Q: How does a nanobody hold on to a helical surface where small nonpolar side chains lie among charged ones?

A: It has to cover the nonpolar patches while leaving the charges with partners or access to water. That is the problem posed by this target, a DUF982 domain-containing protein from Hyphomicrobiales. Every structure here, and every gain, loss or tie, is a computational estimate rather than a measurement.

Q: Numbering runs sequentially along each chain, without an antibody scheme, and these are the sequences.

Target: MSKPMEIRPFGIAIDVKPGGYRVVKSIQQMSEILLDRWPEDKRNDDWEVARAACARALDTWTSAEAARAAFIMAAQAANIHVDADASGSSLPKVGDRWL

Starting nanobody: QVQLVETGGGLVQAGGSLRLSCAASGNISTIHIMGWFRQAPGKQRELVAAINIGGITVYADSVKGRFTISRDNTKGSVYLQMNSLKPEDTAVYYCAAISLLSRSTVDEYWGRGTQVTVSS

Here is the predicted structure of the unmutated complex.
Amino acid sequence: MSKPMEIRPFGIAIDVKPGGYRVVKSIQQMSEILLDRWPEDKRNDDWEVARAACARALDTWTSAEAARAAFIMAAQAANIHVDADASGSSLPKVGDRWL
Amino acid sequence: QVQLVETGGGLVQAGGSLRLSCAASGNISTIHIMGWFRQAPGKQRELVAAINIGGITVYADSVKGRFTISRDNTKGSVYLQMNSLKPEDTAVYYCAAISLLSRSTVDEYWGRGTQVTVSS
């Protein structure tokens, strides 16, 4: 059994109801979002960098932080809201409550 | 290859300011993202601020409103203006860059780091 490569959690408002967030806790989850849920018309160079950074990420914390930063920047470039402050919860958020 | 050299670290009183600079050399035209990470003893390295080639910025919540990242794409330089410094900002600050080489390939580059110490 291998562990997913964990990151500091954050919320992203993608493929969720208004006011909701999907909580992202791993490189694998970031990769899945980039490949499976990212709007096609927003797959620009920032998306390419994020996807490649996630694919490159290894079992090292520094690579994970770089991938996380690249992902968040790609989301902002695509006008996809991110809540980088995960201080209160690691659960997905719906409305005013994390899921 | 890209090489990153940080300058501007030092000792400062709480409430003070510092400006960090990072100069990239080598294949700087491929650099897409530049940024600053920090690591305090016994803690994980964390993002402080990053900026992409188009000027989109990301900040850690703990530094928003106090720190400002900026970039000179022509020189391959990135800067971090740090105001209202707190003892909690004490760390080694690392410059980082991500280059986009092809659709499937990035490289990561890291500087050696510069110490920032904020005394109370």

Where does the binder sit?

A: Its CDR1 and CDR2 meet the target around D46 and M73, CDR3 lies along the helix from D45 to R56, and the framework touches E65 and A69. Each trial alters the parent, meaning the best design so far.

Q: What happens in the first trial, with R103M and D107W in CDR3?

A: The pair is strongly disfavored by the calculation. In the parent, binder R103 forms a salt bridge with target E48 and a backbone hydrogen bond to R51, while binder D107 grazes target R56. Both charges give way to nonpolar side chains, which may suit these charged neighbors poorly. The variant has no reliable pose, however, so its contacts are unknown.

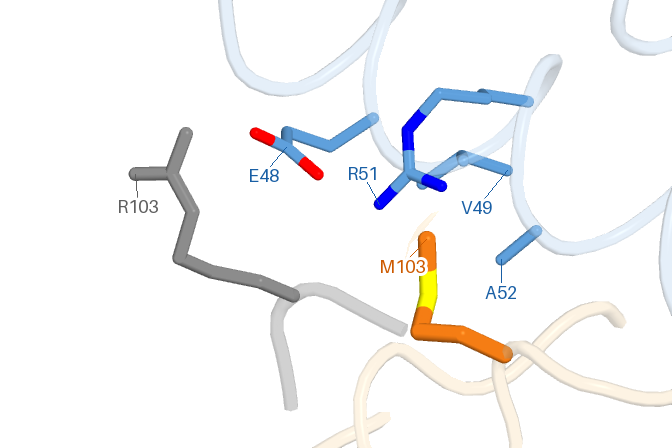
R103M near target E48, V49, R51 and A52, with the variant laid onto the parent's pose, the old side chain gray, the new one orange and target residues blue. Here and below, any dashes link polar atoms that lie close in one sampled model; some don't hold up in repeat predictions, and the text doesn't count them.

Q: What about V58N in CDR2 with E108D in CDR3?

A: Predicted affinity rises, and this becomes the parent. Binder position 58 moves from target I72 and M73 to the polar Q76, and binder I56 picks up M73 and Q76. The shorter D108 keeps the salt bridge to target R56 and the packing on A66, and now hydrogen-bonds to S63. That bond may help, but the trial does not separate the two substitutions.

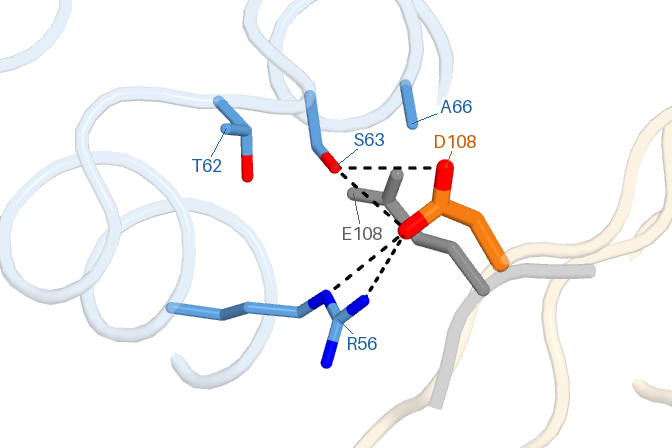
E108D with target R56, T62, S63 and A66.

Q: And H32R in CDR1 with V106D in CDR3?

A: The modelled interface deteriorates. Binder R32 gains a salt bridge to target D45 but gives up the histidine's hydrogen bond to D46. Binder V106 packs on target V49, A52, A53 and R56, whereas aspartate only brushes R56, and binder D107 loses its bridge to that arginine. A carboxylate is plausibly a poor cover for this largely nonpolar patch.

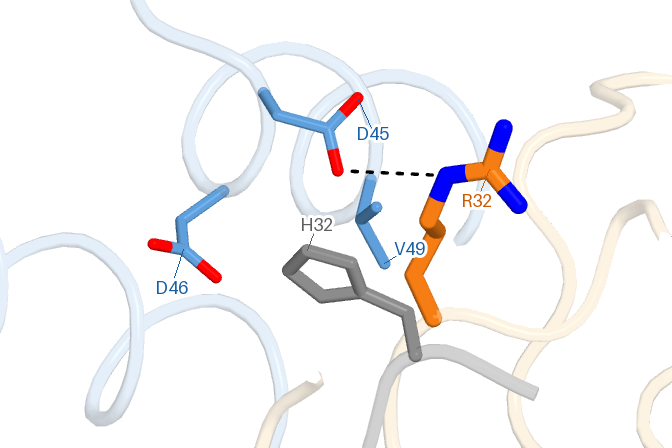
H32R with target D45, D46 and V49.

Q: How do T57S in CDR2 and I98M in CDR3 fare?

A: They are predicted to weaken binding greatly. Binder position 57 is peripheral with either side chain. Binder I98 rests on target A66, but methionine reaches to A53 instead, and binder V106 loses its own contact there. The longer, flexible chain may displace its neighbor, although the serine's share of the loss is unknown.

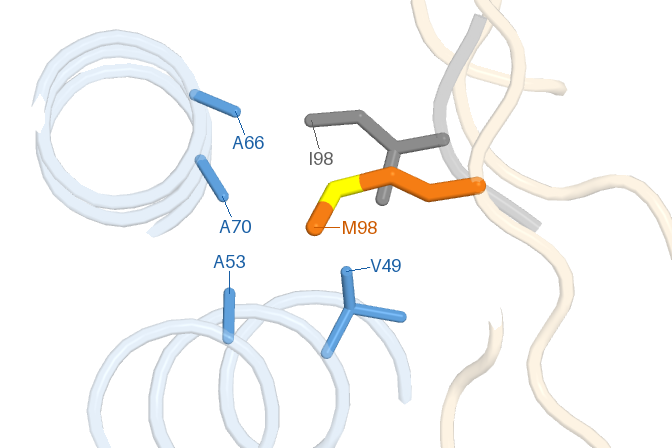
I98M with target V49, A53, A66 and A70.

Q: What comes of I56Y and T57Q, both in CDR2?

A: Predicted affinity is essentially unchanged, so the parent stays. Binder Y56 covers the same target residues as isoleucine, M73, Q76 and A77, and adds a hydrogen bond to the Q76 backbone. Binder Q57 loses the threonine's faint contacts. Here an extra hydrogen bond comes with no net gain.

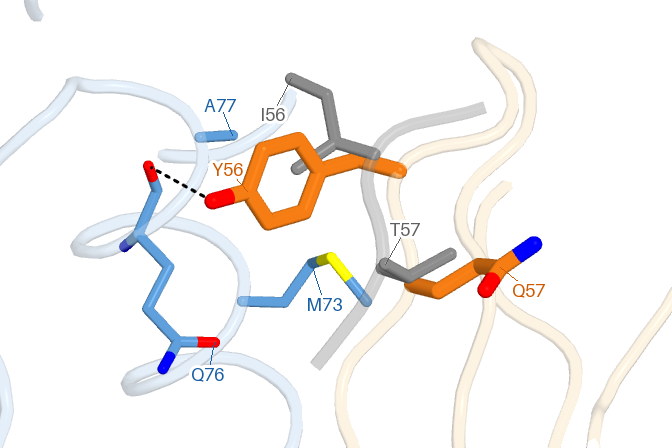
I56Y and T57Q with target M73, Q76 and A77.

Q: And I56V alone?

A: This is favored by the calculation and carried forward. Binder V56 still packs on target M73, Q76 and A77, with one carbon fewer. The gain belongs to this substitution, but the contacts do not explain it. Perhaps the compact side chain settles more easily against the helix.

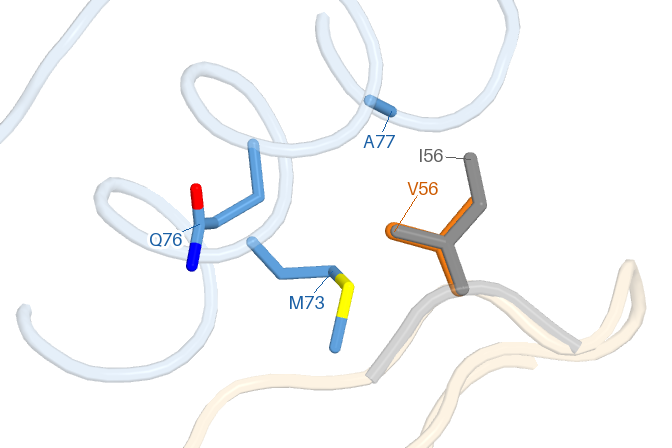
I56V with target M73, Q76 and A77.

Q: What does S104T do in CDR3?

A: The calculation finds little difference, and serine stays. Binder S104 hydrogen-bonds to target E48, while threonine only skims R51 and A52. Meanwhile, binder R103 gains a salt bridge to E48 and a backbone bond to R51, so one set of polar contacts may replace another.

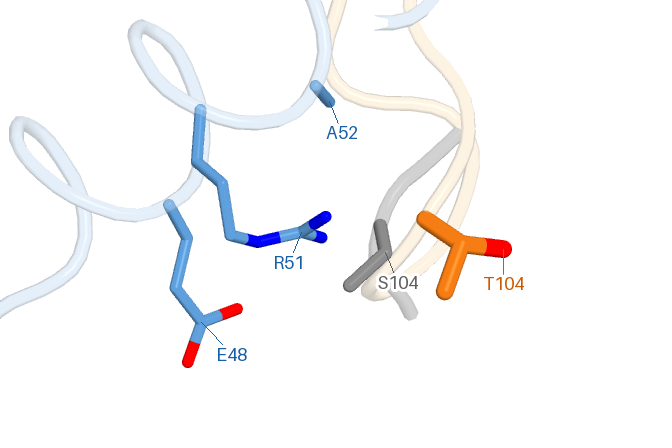
S104T with target E48, R51 and A52.

Q: How about A50M and N58E in CDR2?

A: Predicted affinity falls. Binder A50 hardly reaches target M73, and methionine extends to A69, I72 and M73, but the binder's framework residues F37 and L47 lose contacts with E65 and A69. Binder E58 trades the asparagine's hydrogen bond to target Q76 for packing on I72. Crowding, or a charge against a nonpolar side chain, could be the cost.

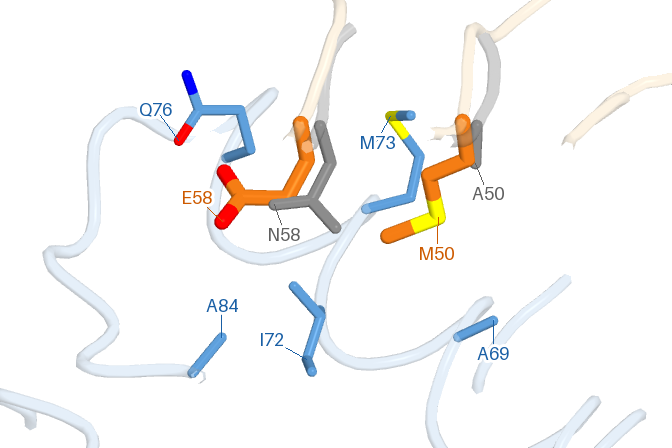
N58E and A50M with target A69, I72, M73, Q76 and A84.

Q: What follows from I98V and D107E in CDR3?

A: The modelled interface deteriorates sharply. Binder V98 only grazes target V49 and A66, losing the isoleucine's firm seat on A66. Binder E107 keeps the salt bridge to target R56. The lost packing is the visible suspect, though the longer acid may also contribute. Even conservative substitutions can be costly.

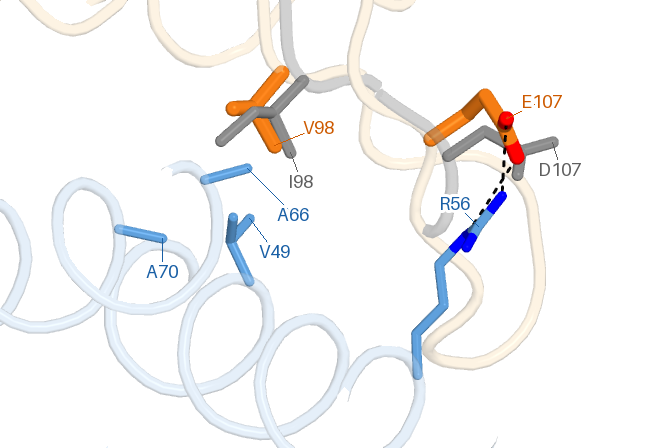
I98V and D107E with target V49, R56, A66 and A70.

Q: And S104Y?

A: Predicted binding holds about level, and the parent is retained. The tyrosine lies against target R51 in place of the serine's hydrogen bond to E48, and binder H32 gains packing on target D46. Since threonine also ties, the serine's bond appears dispensable.

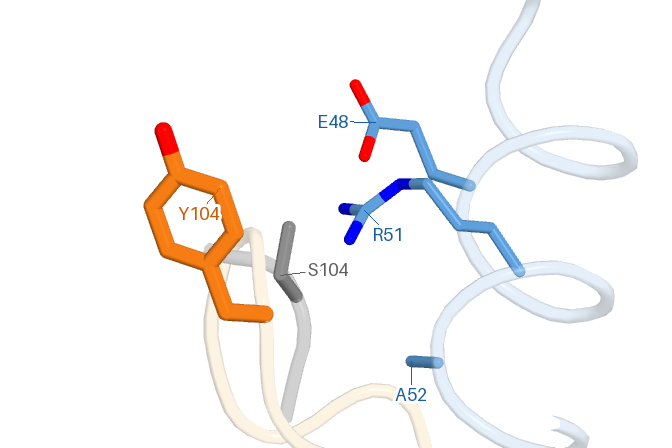
S104Y with target E48, R51 and A52.

Q: What about N58I in CDR2 with L100W in CDR3?

A: Together they are predicted to strengthen binding, giving a new parent. Binder I58 gives up the hydrogen bond to target Q76 but packs across I72, M73 and Q76. Binder W100 keeps the leucine's contact with target V49 and extends to E48, while binder S104 switches from E48 to a backbone bond with R51. Broader nonpolar coverage is a likely reason, though neither substitution can be credited alone.

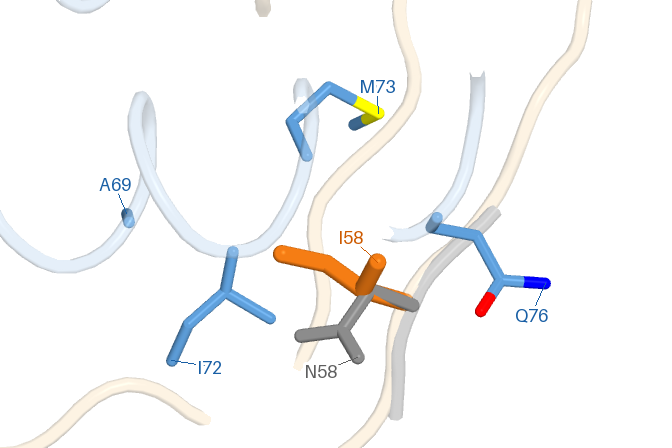
N58I with target A69, I72, M73 and Q76.

Q: How do A50F and N52R in CDR2 compare?

A: The calculation disfavors them. Binder R52 turns the asparagine's hydrogen bond with target D46 into a salt bridge and still touches M73. Binder F50 packs on target A69, but binder F37 loses that contact, and the S104 bond to target R51 disappears. The ring may simply take a neighbor's place, and the new charge pair does not deliver a net gain.

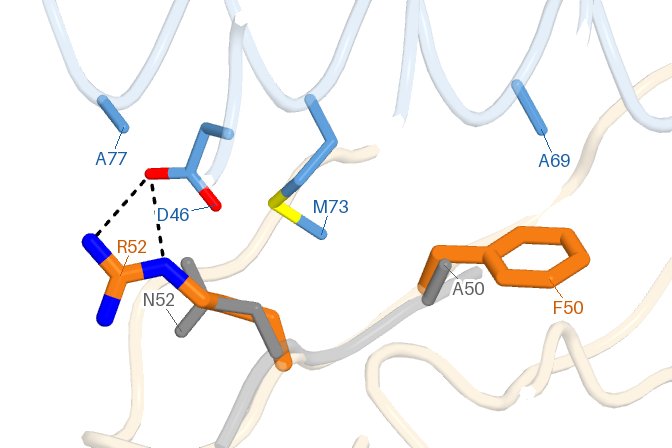
N52R and A50F with target D46, A69, M73 and A77.

Q: And A50I with I58Y?

A: The modelled interface is about as good as before, so neither is kept. Binder I50 packs on target A69 and M73. Binder Y58 leaves M73, keeps I72 and Q76, and reaches the target loop, hydrogen-bonding to the backbone of V82 and A84. Binder R45 gains a salt bridge to target E65, but binder F37 loses E65 and A69, so gains and losses may cancel.

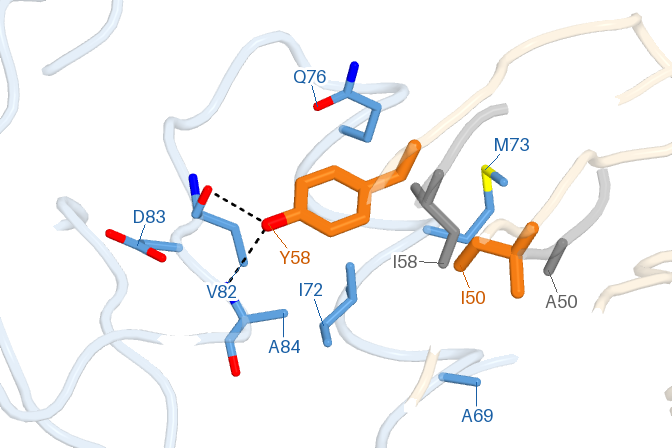
I58Y and A50I with target A69, I72, M73, Q76, V82, D83 and A84.

Q: What happens with I33T in CDR1 and R103K in CDR3?

A: Predicted affinity hardly moves, and the parent stands. Binder I33 packs on target A70 and M73, whereas threonine just brushes M73. Binder position 103 keeps its positive charge and its marginal contact with target E48. The contacts leave it unclear why the reduced packing is tolerated.

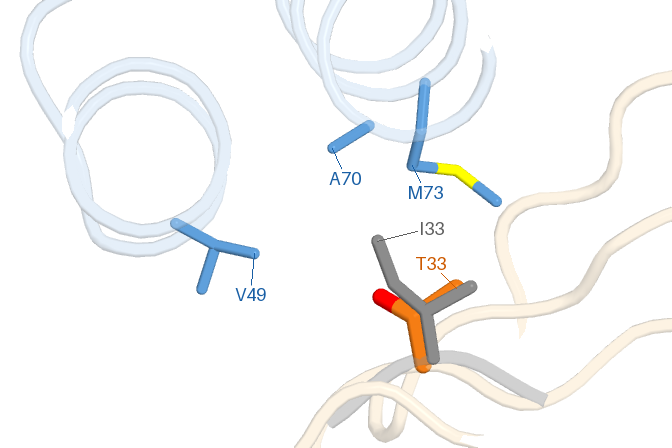
I33T with target V49, A70 and M73.

Q: And I33Y by itself?

A: It is predicted to weaken binding. Binder Y33 keeps target A70, adds V49 and hydrogen-bonds to the backbone of A66 and A70, but loses M73. Threonine largely loses M73 too without an evident penalty, so the likelier problem is fitting a bulky ring between the helices.

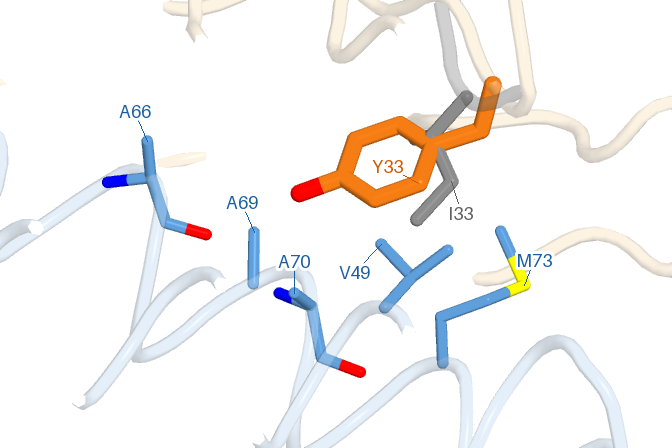
I33Y with target V49, A66, A69, A70 and M73.

Q: What do T57Y in CDR2 and V106W in CDR3 give?

A: Predicted affinity falls steeply. Binder position 57 stays marginal at target Q76. Binder W106 retains target A52 and A53, adds R56 and swaps packing on V49 for a hydrogen bond to its backbone. Yet binder I98 and D108 both come off target A66, suggesting that the large ring pushes CDR3 out of place.

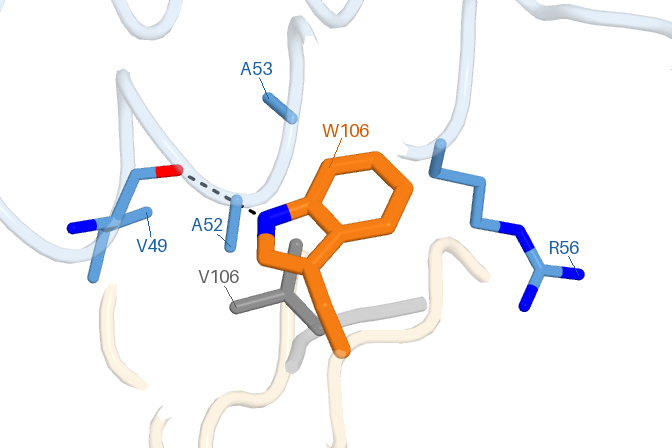
V106W with target V49, A52, A53 and R56.

Q: Which design is best overall?

A: The one carrying I56V, V58I, L100W and E108D relative to the start. It is strongly favored over the starting nanobody by the calculation, and its interface is predicted with confidence.

Final nanobody: QVQLVETGGGLVQAGGSLRLSCAASGNISTIHIMGWFRQAPGKQRELVAAINIGGVTIYADSVKGRFTISRDNTKGSVYLQMNSLKPEDTAVYYCAAISWLSRSTVDDYWGRGTQVTVSS

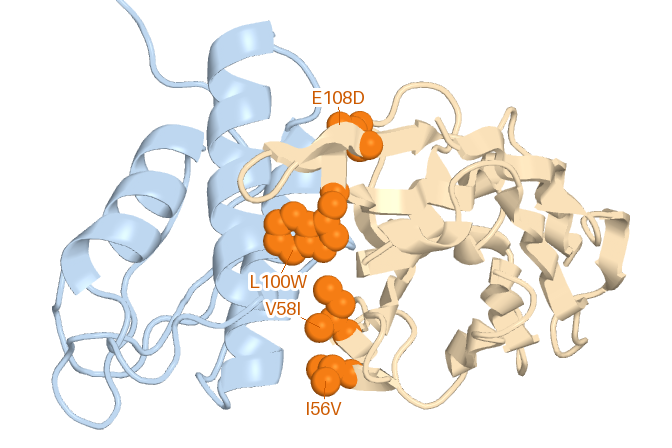
The whole final complex, with the target pale blue, the binder pale orange and side chains that differ from the start as orange spheres.

Q: What does this target want from a binder?

A: The predictions favor compact, branched nonpolar side chains on its helices: binder V56 and I58 over the target stretch from I72 to A77, binder I98 on target A66, and binder V106 on target V49, A52 and A53. Binder W100 has room for a large ring beside target E48 and V49, while framework F37 and L47 cover target A69.

Around that packing, the favored design places short acids, binder D107 and D108, against target R56, and hydrogen-bonding partners, binder H32 and N52, against target D46. Binder position 104 tolerates varied side chains.

The predictions argue against tyrosine at binder position 33. With less certainty, because the substitutions come in pairs, they also discourage replacing I98, putting charge or bulk at 106, enlarging A50, or stripping the charges from 103 and 107 together. An added hydrogen bond or salt bridge is no assurance of a predicted gain, especially when neighboring residues lose their packing.